A binder for this site on the cell wall hydrolase SleB domain-containing protein from Hyphomicrobiales has to cover exposed aromatic rings while also satisfying the charged side chains and open backbone groups among them. Much of that surface is loop.

The target sequence: MRIPFKTSAALLTLLALSGCASFAPRMSAQECMARAMYFESNRSSEEGMVAVGTVVMNRVESREFPDTVCGVVGQKNQFAPGVLTKRMDKGRDLAFATADKVLNGTRHGWVGDRAMFFHTAGYSFPYKNMHYVAILGGNSFYEKRRDAWMTQDMVAERQREAANRSQDGFFSFLDPFDVF

The starting design, a 73-residue minibinder: MEELEKKLKGMTVEQLEEVLKETLRNPPENPNYPRGSPDHTEEDLDPKLFKEMAAKMTPEQFTKYMMYMLGAL

In silico complex, binder last:
Amino acid sequence: MRIPFKTSAALLTLLALSGCASFAPRMSAQECMARAMYFESNRSSEEGMVAVGTVVMNRVESREFPDTVCGVVGQKNQFAPGVLTKRMDKGRDLAFATADKVLNGTRHGWVGDRAMFFHTAGYSFPYKNMHYVAILGGNSFYEKRRDAWMTQDMVAERQREAANRSQDGFFSFLDPFDVF
Amino acid sequence: MEELEKKLKGMTVEQLEEVLKETLRNPPENPNYPRGSPDHTEEDLDPKLFKEMAAKMTPEQFTKYMMYMLGAL
């Protein structure tokens, strides 16, 4: 029985080349997150940036997307063209500070942990699987579900009702019709 | 842009649906394509919703919407 010596050497060589690629300089998770926030939301809304960052982290934590922040933000055709290369100006510091908060666990409660997608608010699409959860920072956030039933109009109404309750917070303690 | 708009104006709703299906099968590379659109496939397209959208818009509005969906705006 012959054991081919050259086959073993070729396998080890391939593994070494993969290891060398691991040492290439990489953009930080904070910068990738900040860039997603900066280029995908209005640049003066921390809430809108947290919403985008929540989607990024939902993708990182799912099996359907890359498992790193930079992998998610760098996915082809998923984020604005030039997200990882374009210059950032006014709003950069807010994006970096907000990215740090999200990487340390801050999430947007309305977006939740299942929304993987968003688009410019107010646009309609002819797809049967768009289940909307939030409208924030000029974006509409949604889950892809076969049984989708929440529309952008329904989300907008729910958010208006939530905003009215917040304005009436003191009187809500006295109002017997307040939703429990 | 003007050539595409003229071509789209001459199409029926059924022809426009097929144009959108083809774009979903062969998404433009690195385009001004609407964010999140590459996450959808032709199987996600609902012909009933597409017809309802076309019926709610003027032909001019729907033509501009189609240009947006194709990454031309």
């Amino acid at each position: 029985m012959r054991i081919p010596f050259k086959t073993s050497a070729a396998l080890l060589t391939l593994l070494a080349l993969s290891g060398c690629a691991s040492f290439a300089p990489r953009m930080s998770a904070q910068e990738c997150m900040a860039r997603a926030m900066y280029f995908e939301s209005n640049r003066s809304s921390e809430e809108g940036m947290v919403a985008v960052g929540t989607v990024v982290m939902n993708r990182v934590e799912s099996r359907e997307f890359p498992d790193t922040v930079c992998g998610v933000v760098g996915q082809k055709n998923q984020f604005a063209p030039g997200v990882l290369t374009k210059r950032m100006d006014k709003g950069r510091d807010l994006a970096f500070a907000t990215a740090d908060k999200v990487l340390n666990g801050t999430r947007h409660g309305w977006v939740g942990d299942r929304a993987m997608f968003f688009h410019t608010a107010g646009y309609s699409f002819p797809y049967k699987n768009m289940h909307y959860v939030a409208i924030l920072g000029g974006n509409s956030f949604y889950e892809k579900r076969r049984d989708a039933w929440m529309t952008q109009d329904m989300v907008a109404e729910r958010q208006r009702e939530a905003a009215n309750r917040s304005q009436d917070g003191f009187f809500s303690f006295l109002d017997p019709f307040d939703v429990f | 842009m003007e050539e595409l708009e003229k071509k789209l104006k001459g199409m029926t709703v059924e022809q426009l649906e097929e144009v959108l299906k083809e774009t979903l099968r062969n998404p433009p590379e690195n385009p001004n394509y609407p964010r999140g659109s590459p996450d959808h496939t032709e199987e996600d397209l609902d012909p009933k919703l597409f017809k309802e959208m076309a019926a709610k818009m003027t032909p001019e509005q729907f033509t501009k919407y189609m240009m947006y969906m194709l990454g031309a705006l």

All structures and outcomes here come from computation, and no affinity has been measured. Substituted positions always belong to the binder, and each design is built on and compared with the current lead, initially the starting design.

The first design changes D to E at position 44 and L to Q at position 45. In this binder loop, D44 pairs with the target's K128 backbone and contacts Y127, N129 and K144, while L45 rests on P126 and Y127. The pair is predicted to weaken binding greatly. The binder shifts and E44 leaves Y127, but most contacts persist, so they explain little of the loss.

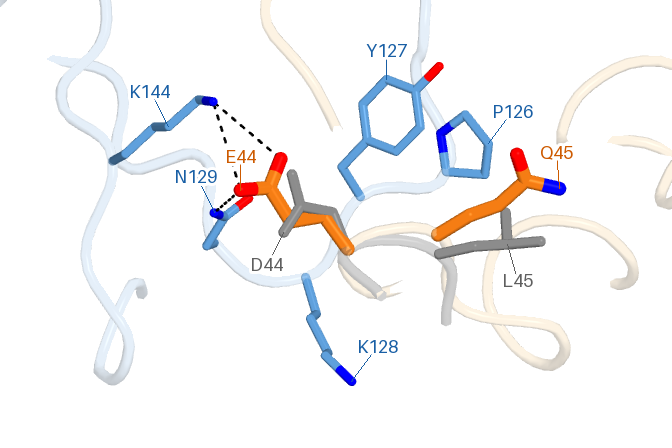
D to E at 44 and L to Q at 45 near target P126, Y127, K128, N129 and K144, with old side chains gray, new ones orange and target residues blue. Dashes in these pictures mark polar contacts in a single prediction; the discussion ignores those that don't recur across predictions.

The next design combines D to P at position 44, the K128 backbone partner, with Y to R at position 65, where the helical tyrosine hydrogen-bonds to the target's S124 backbone. It is expected to be a far weaker binder. No reliable pose emerges. Proline lacks a backbone NH and may disrupt the pairing, though the arginine could also contribute.

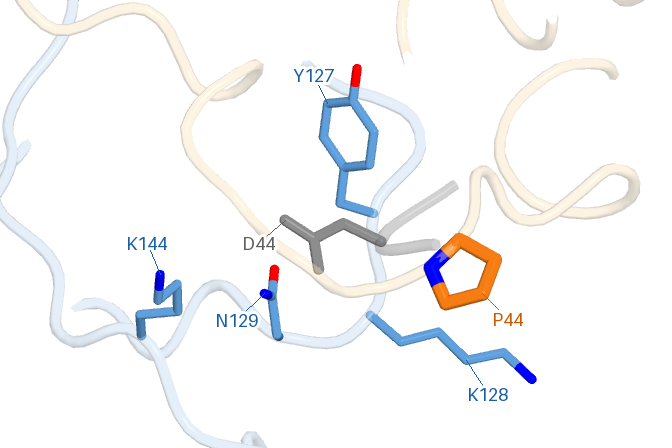
D to P at 44, with target Y127, K128, N129 and K144.

H to W at position 40 comes with M to N at position 53. The loop histidine sits against target Y127, M130, Y142 and K144, hydrogen-bonding to Y142; the helical methionine covers S124 through P126. These substitutions are predicted to destabilize the complex severely. In a shifted pose, W40 keeps the packing without the hydrogen bond, and N53 trades its packing for hydrogen bonds to S124. Either loss could matter.

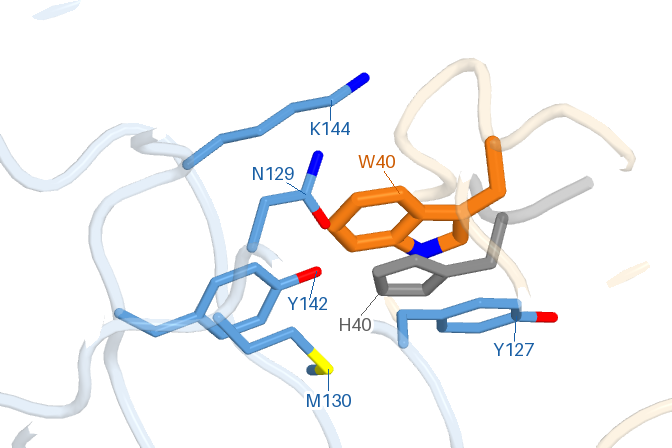
H to W at 40, with target Y127, N129, M130, Y142 and K144.

Another design changes G to P at position 36 and L to F at position 45. The loop glycine only grazes target F118, and the leucine lies on P126 and Y127. Together they are predicted to strengthen binding, and this becomes the current lead. The pose shifts: P36 meets target H119, F125 and M130, F45 stays on P126, and the binder's S37 gains a hydrogen bond to Y127. Proline plausibly fills space and stiffens the loop, although neither substitution is tested alone.

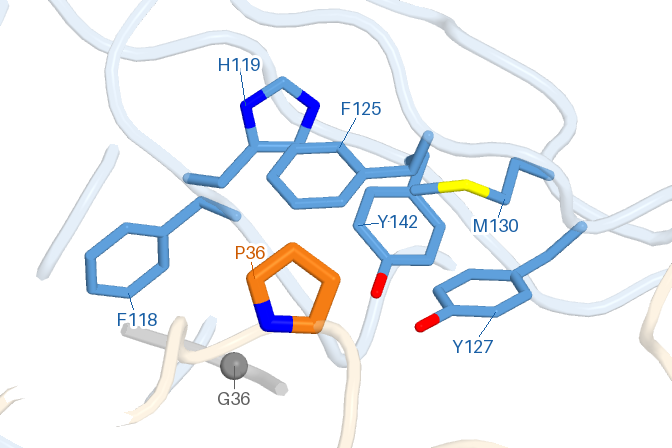
G to P at 36, with target F118, H119, F125, Y127, M130 and Y142.

S to V at position 37 replaces that partner of target Y127, and Y to R at position 68 replaces a helical ring lying on target Y123 and F125. A much weaker binder is expected. V37 hardly reaches the target and R68 retains only Y123, suggesting that the hydroxyl, the ring or both are useful.

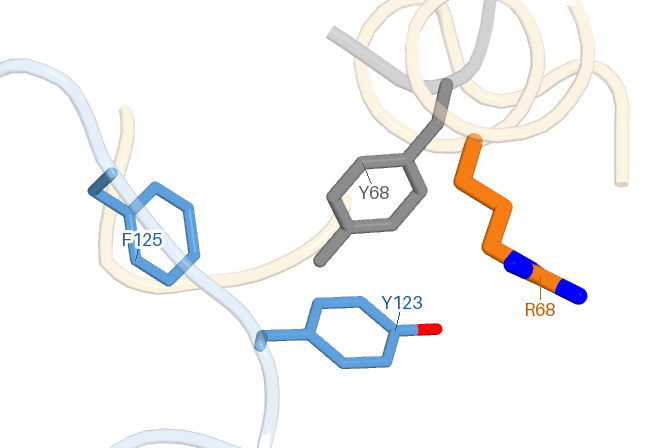
Y to R at 68, with target Y123 and F125.

Next come R to S at position 35 and P to F at position 36. The loop arginine forms a salt bridge with target E40 and contacts F118 and the Q78 backbone; the proline touches H119, F125 and M130. This is predicted to weaken binding. The binder moves, S35 finds no lasting partner and F36 keeps only F125, so lost charge pairing and poorer fit are both possible causes.

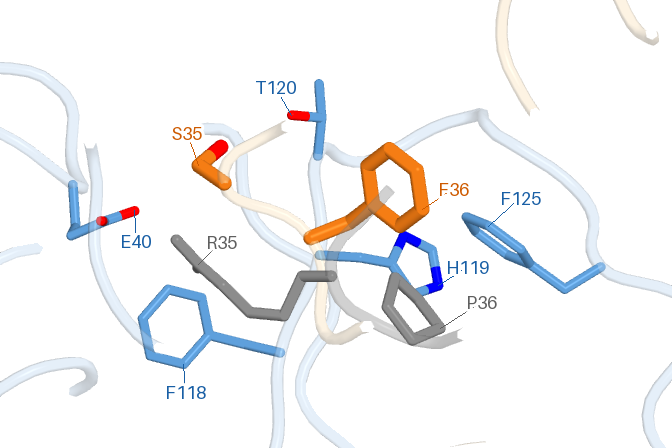
R to S at 35 and P to F at 36, with target E40, F118, H119, T120 and F125, the old binder overlaid on the new pose.

E to D at position 29 shortens a loop acid paired with target K76, while Y to F at position 68 removes the hydroxyl from the ring on Y123 and F125. The combination is predicted to stabilize the complex and is carried forward in the current lead. Both residues keep their partners, so the contacts leave the gain unexplained.

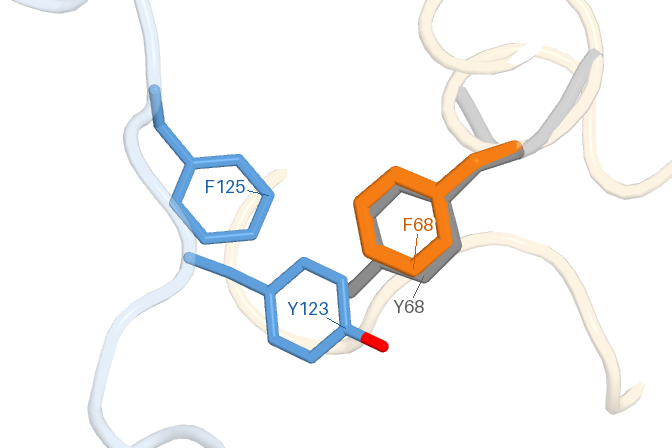
Y to F at 68, with target Y123 and F125.

A further design makes P to K at position 36 and E to K at position 43. The proline rests on target H119, F125 and M130, and the loop glutamate has a backbone hydrogen bond to K128. It is expected to be a much weaker binder. K36 turns toward target E40 and N139, and K43 scarcely meets K128. The new polar contacts apparently cannot make up for what is lost.

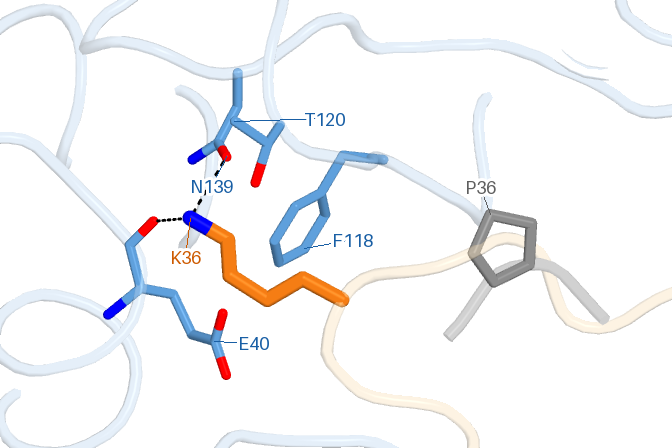
P to K at 36, with target E40, F118, T120 and N139, the old binder overlaid on the new pose.

R to K at position 35, the partner of target E40, accompanies D to E at position 39, where the loop aspartate hydrogen-bonds to target Q78, touches F117 and makes a backbone bond with K144. Although both preserve charge, they are predicted to destabilize the complex greatly. K35 loses the salt bridge and E39 the Q78 bond, implying that reach and shape matter as well as charge.

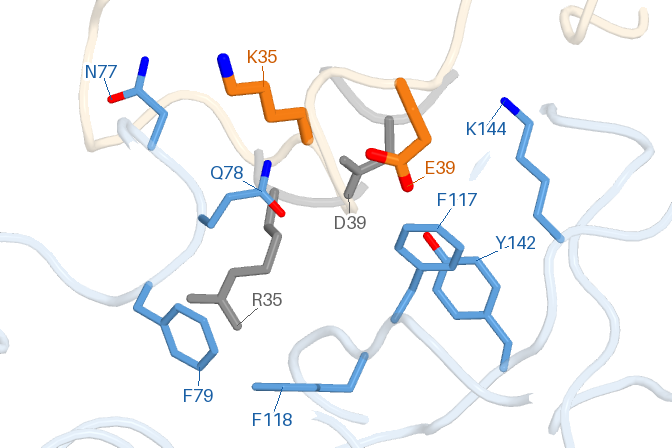
R to K at 35 and D to E at 39, with target N77, Q78, F79, F117, F118, Y142 and K144.

S to L at position 37 and D to P at position 44 alter the residues hydrogen-bonded to target Y127 and to K128 and N129, respectively. The design is predicted to weaken binding sharply, and it cannot be placed with confidence. That also happens with the earlier proline at 44, which casts suspicion on it without isolating it.

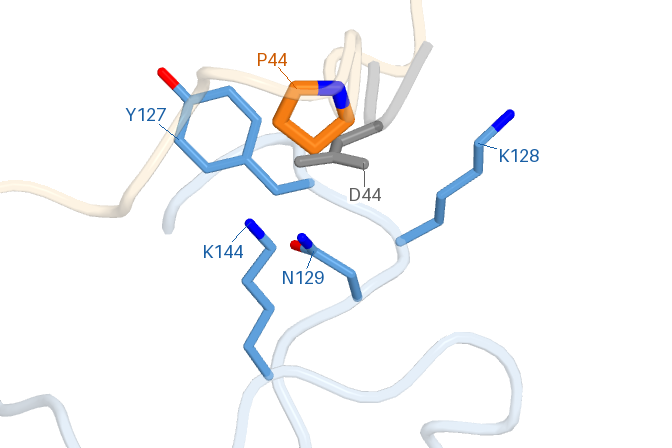
D to P at 44, with target Y127, K128, N129 and K144.

P to K at position 36 now appears alone, replacing the ring against target H119, F125 and M130. A far weaker binder is expected. The lysine holds no stable contact, and the binder's S37 loses its bond to Y127. As with phenylalanine here, that neighboring loss suggests proline shapes the loop as well as packing.

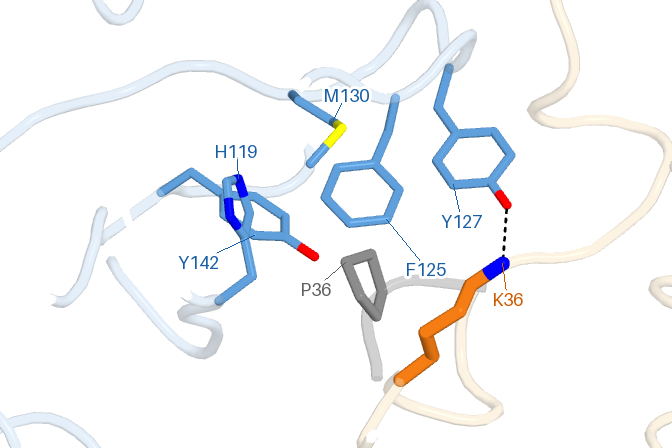
P to K at 36, with target H119, F125, Y127, M130 and Y142.

Another design pairs S to L at position 37, the Y127 partner, with M to Y at position 53, which covers target S124 through P126. It is predicted to destabilize the complex markedly. Y53 preserves the packing and adds a hydrogen bond to the F125 backbone, whereas L37 only brushes Y127. The missing serine bond is a plausible cause, though tyrosine's bulk may contribute.

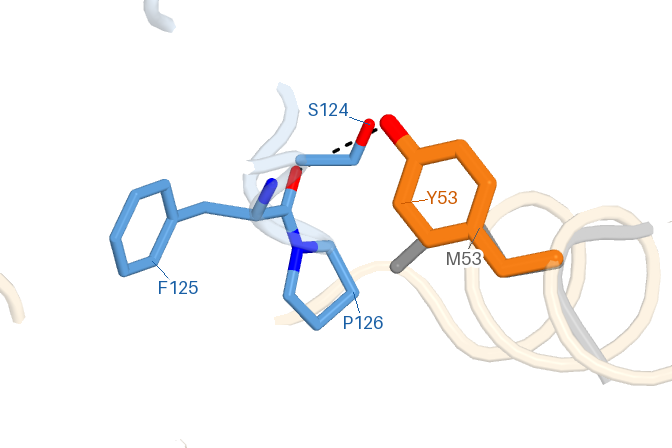
M to Y at 53, with target S124, F125 and P126.

D to V at position 46 changes a loop residue that pairs backbones with target P126 and lies against K128. This single substitution is predicted to weaken binding drastically, leaving no trustworthy pose. Branched, nonpolar valine may distort the backbone pairing or suit the nearby lysine poorly.

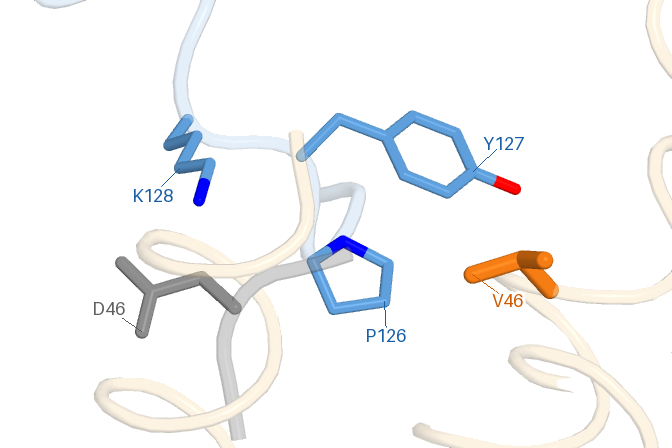
D to V at 46, with target P126, Y127 and K128, the variant overlaid on the earlier pose.

P to V at position 31 replaces a loop proline resting on target P81. The result is expected to be a weaker binder. V31 merely skims N77, and further along the binder P36 loses target H119 and S37 its bond to Y127. Proline probably helps hold this whole stretch in position.

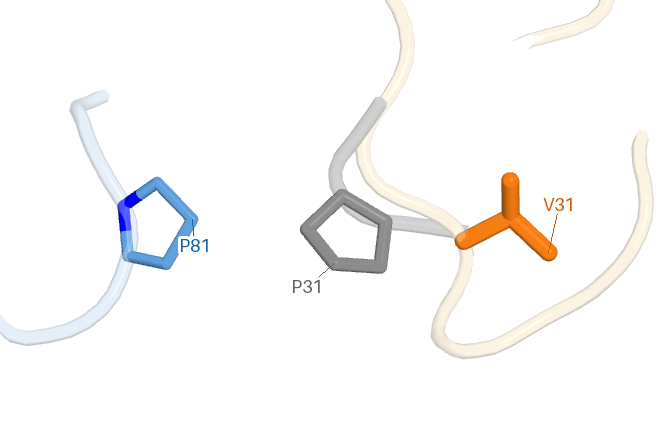
P to V at 31, with target P81.

D to H at position 39 changes the residue contacting target Q78, F117 and K144. It is predicted to strengthen binding and joins the current lead. H39 retains both hydrogen bonds and now packs against F65 and Q78 as well as F117. A polar ring seems well suited to this mixture of aromatic and amide neighbors.

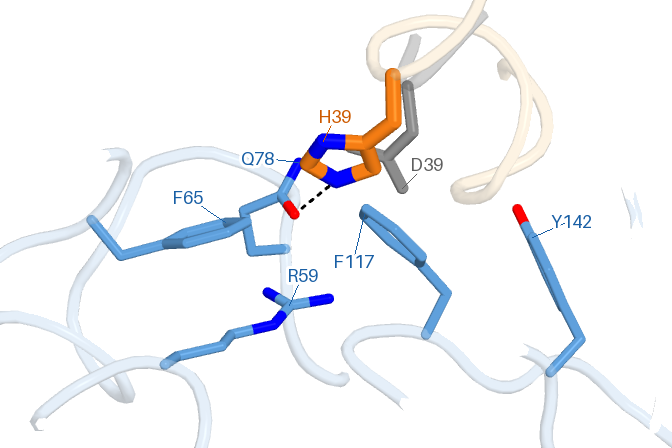
D to H at 39, with target R59, F65, Q78, F117 and Y142.

D to K at position 29 reverses the charge facing target K76 and N77, while H to M at position 39 replaces the ring beside F65, Q78 and F117. The pair is predicted to destabilize the complex substantially. K29 loses the salt bridge and may be repelled by K76; M39 keeps the aromatic neighbors but gives up Q78. Their shares cannot be separated.

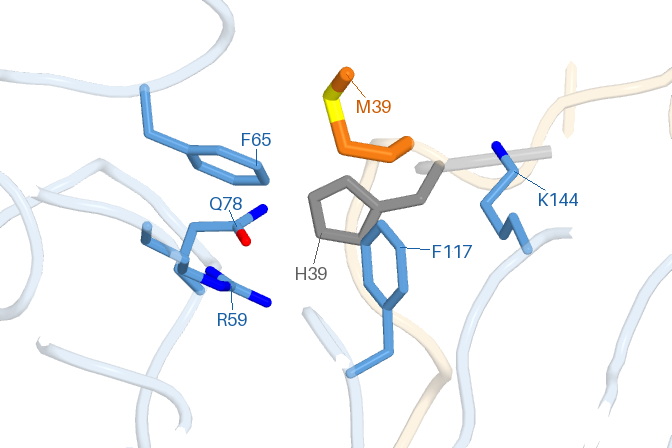
H to M at 39, with target R59, F65, Q78, F117 and K144.

The best design overall carries D29, P36, H39, F45 and F68, and is expected to be a far stronger binder than the starting design: MEELEKKLKGMTVEQLEEVLKETLRNPPDNPNYPRPSPHHTEEDFDPKLFKEMAAKMTPEQFTKYMMFMLGAL

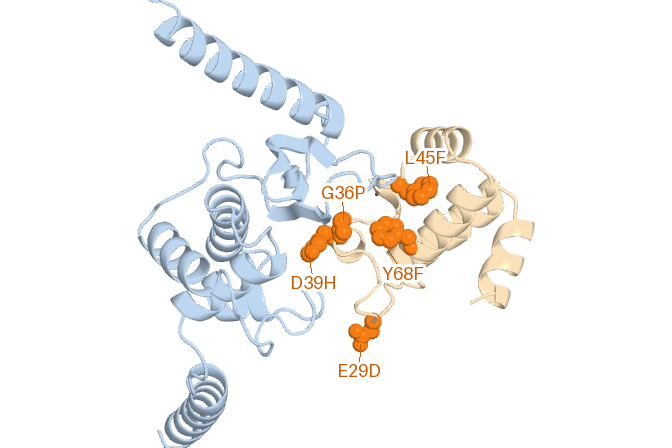
The final complex, with the target pale blue, the binder pale orange and side chains that differ from the start as orange spheres.

The predictions favor a binder that covers the target's Y123 to Y127 stretch with nonpolar side chains, here P36, F45, L49, F50, M53, F68 and M69, while its D44 and D46 pair backbones with target K128 and P126. Around this core they favor an acid at 29 for target K76, arginine at 35 for E40, serine at 37 for Y127, and histidines at 39 for Q78 and F65 and at 40 for Y142.

The clearest evidence, from single substitutions, supports keeping prolines at 31 and 36, histidine at 39 and aspartate at 46; the other preferences rest on paired changes or contacts alone. The predictions argue against lysine at 36, valine at 31 or 46 and, less directly, proline at 44, nonpolar residues at 37 and assuming that side chains of like charge are interchangeable.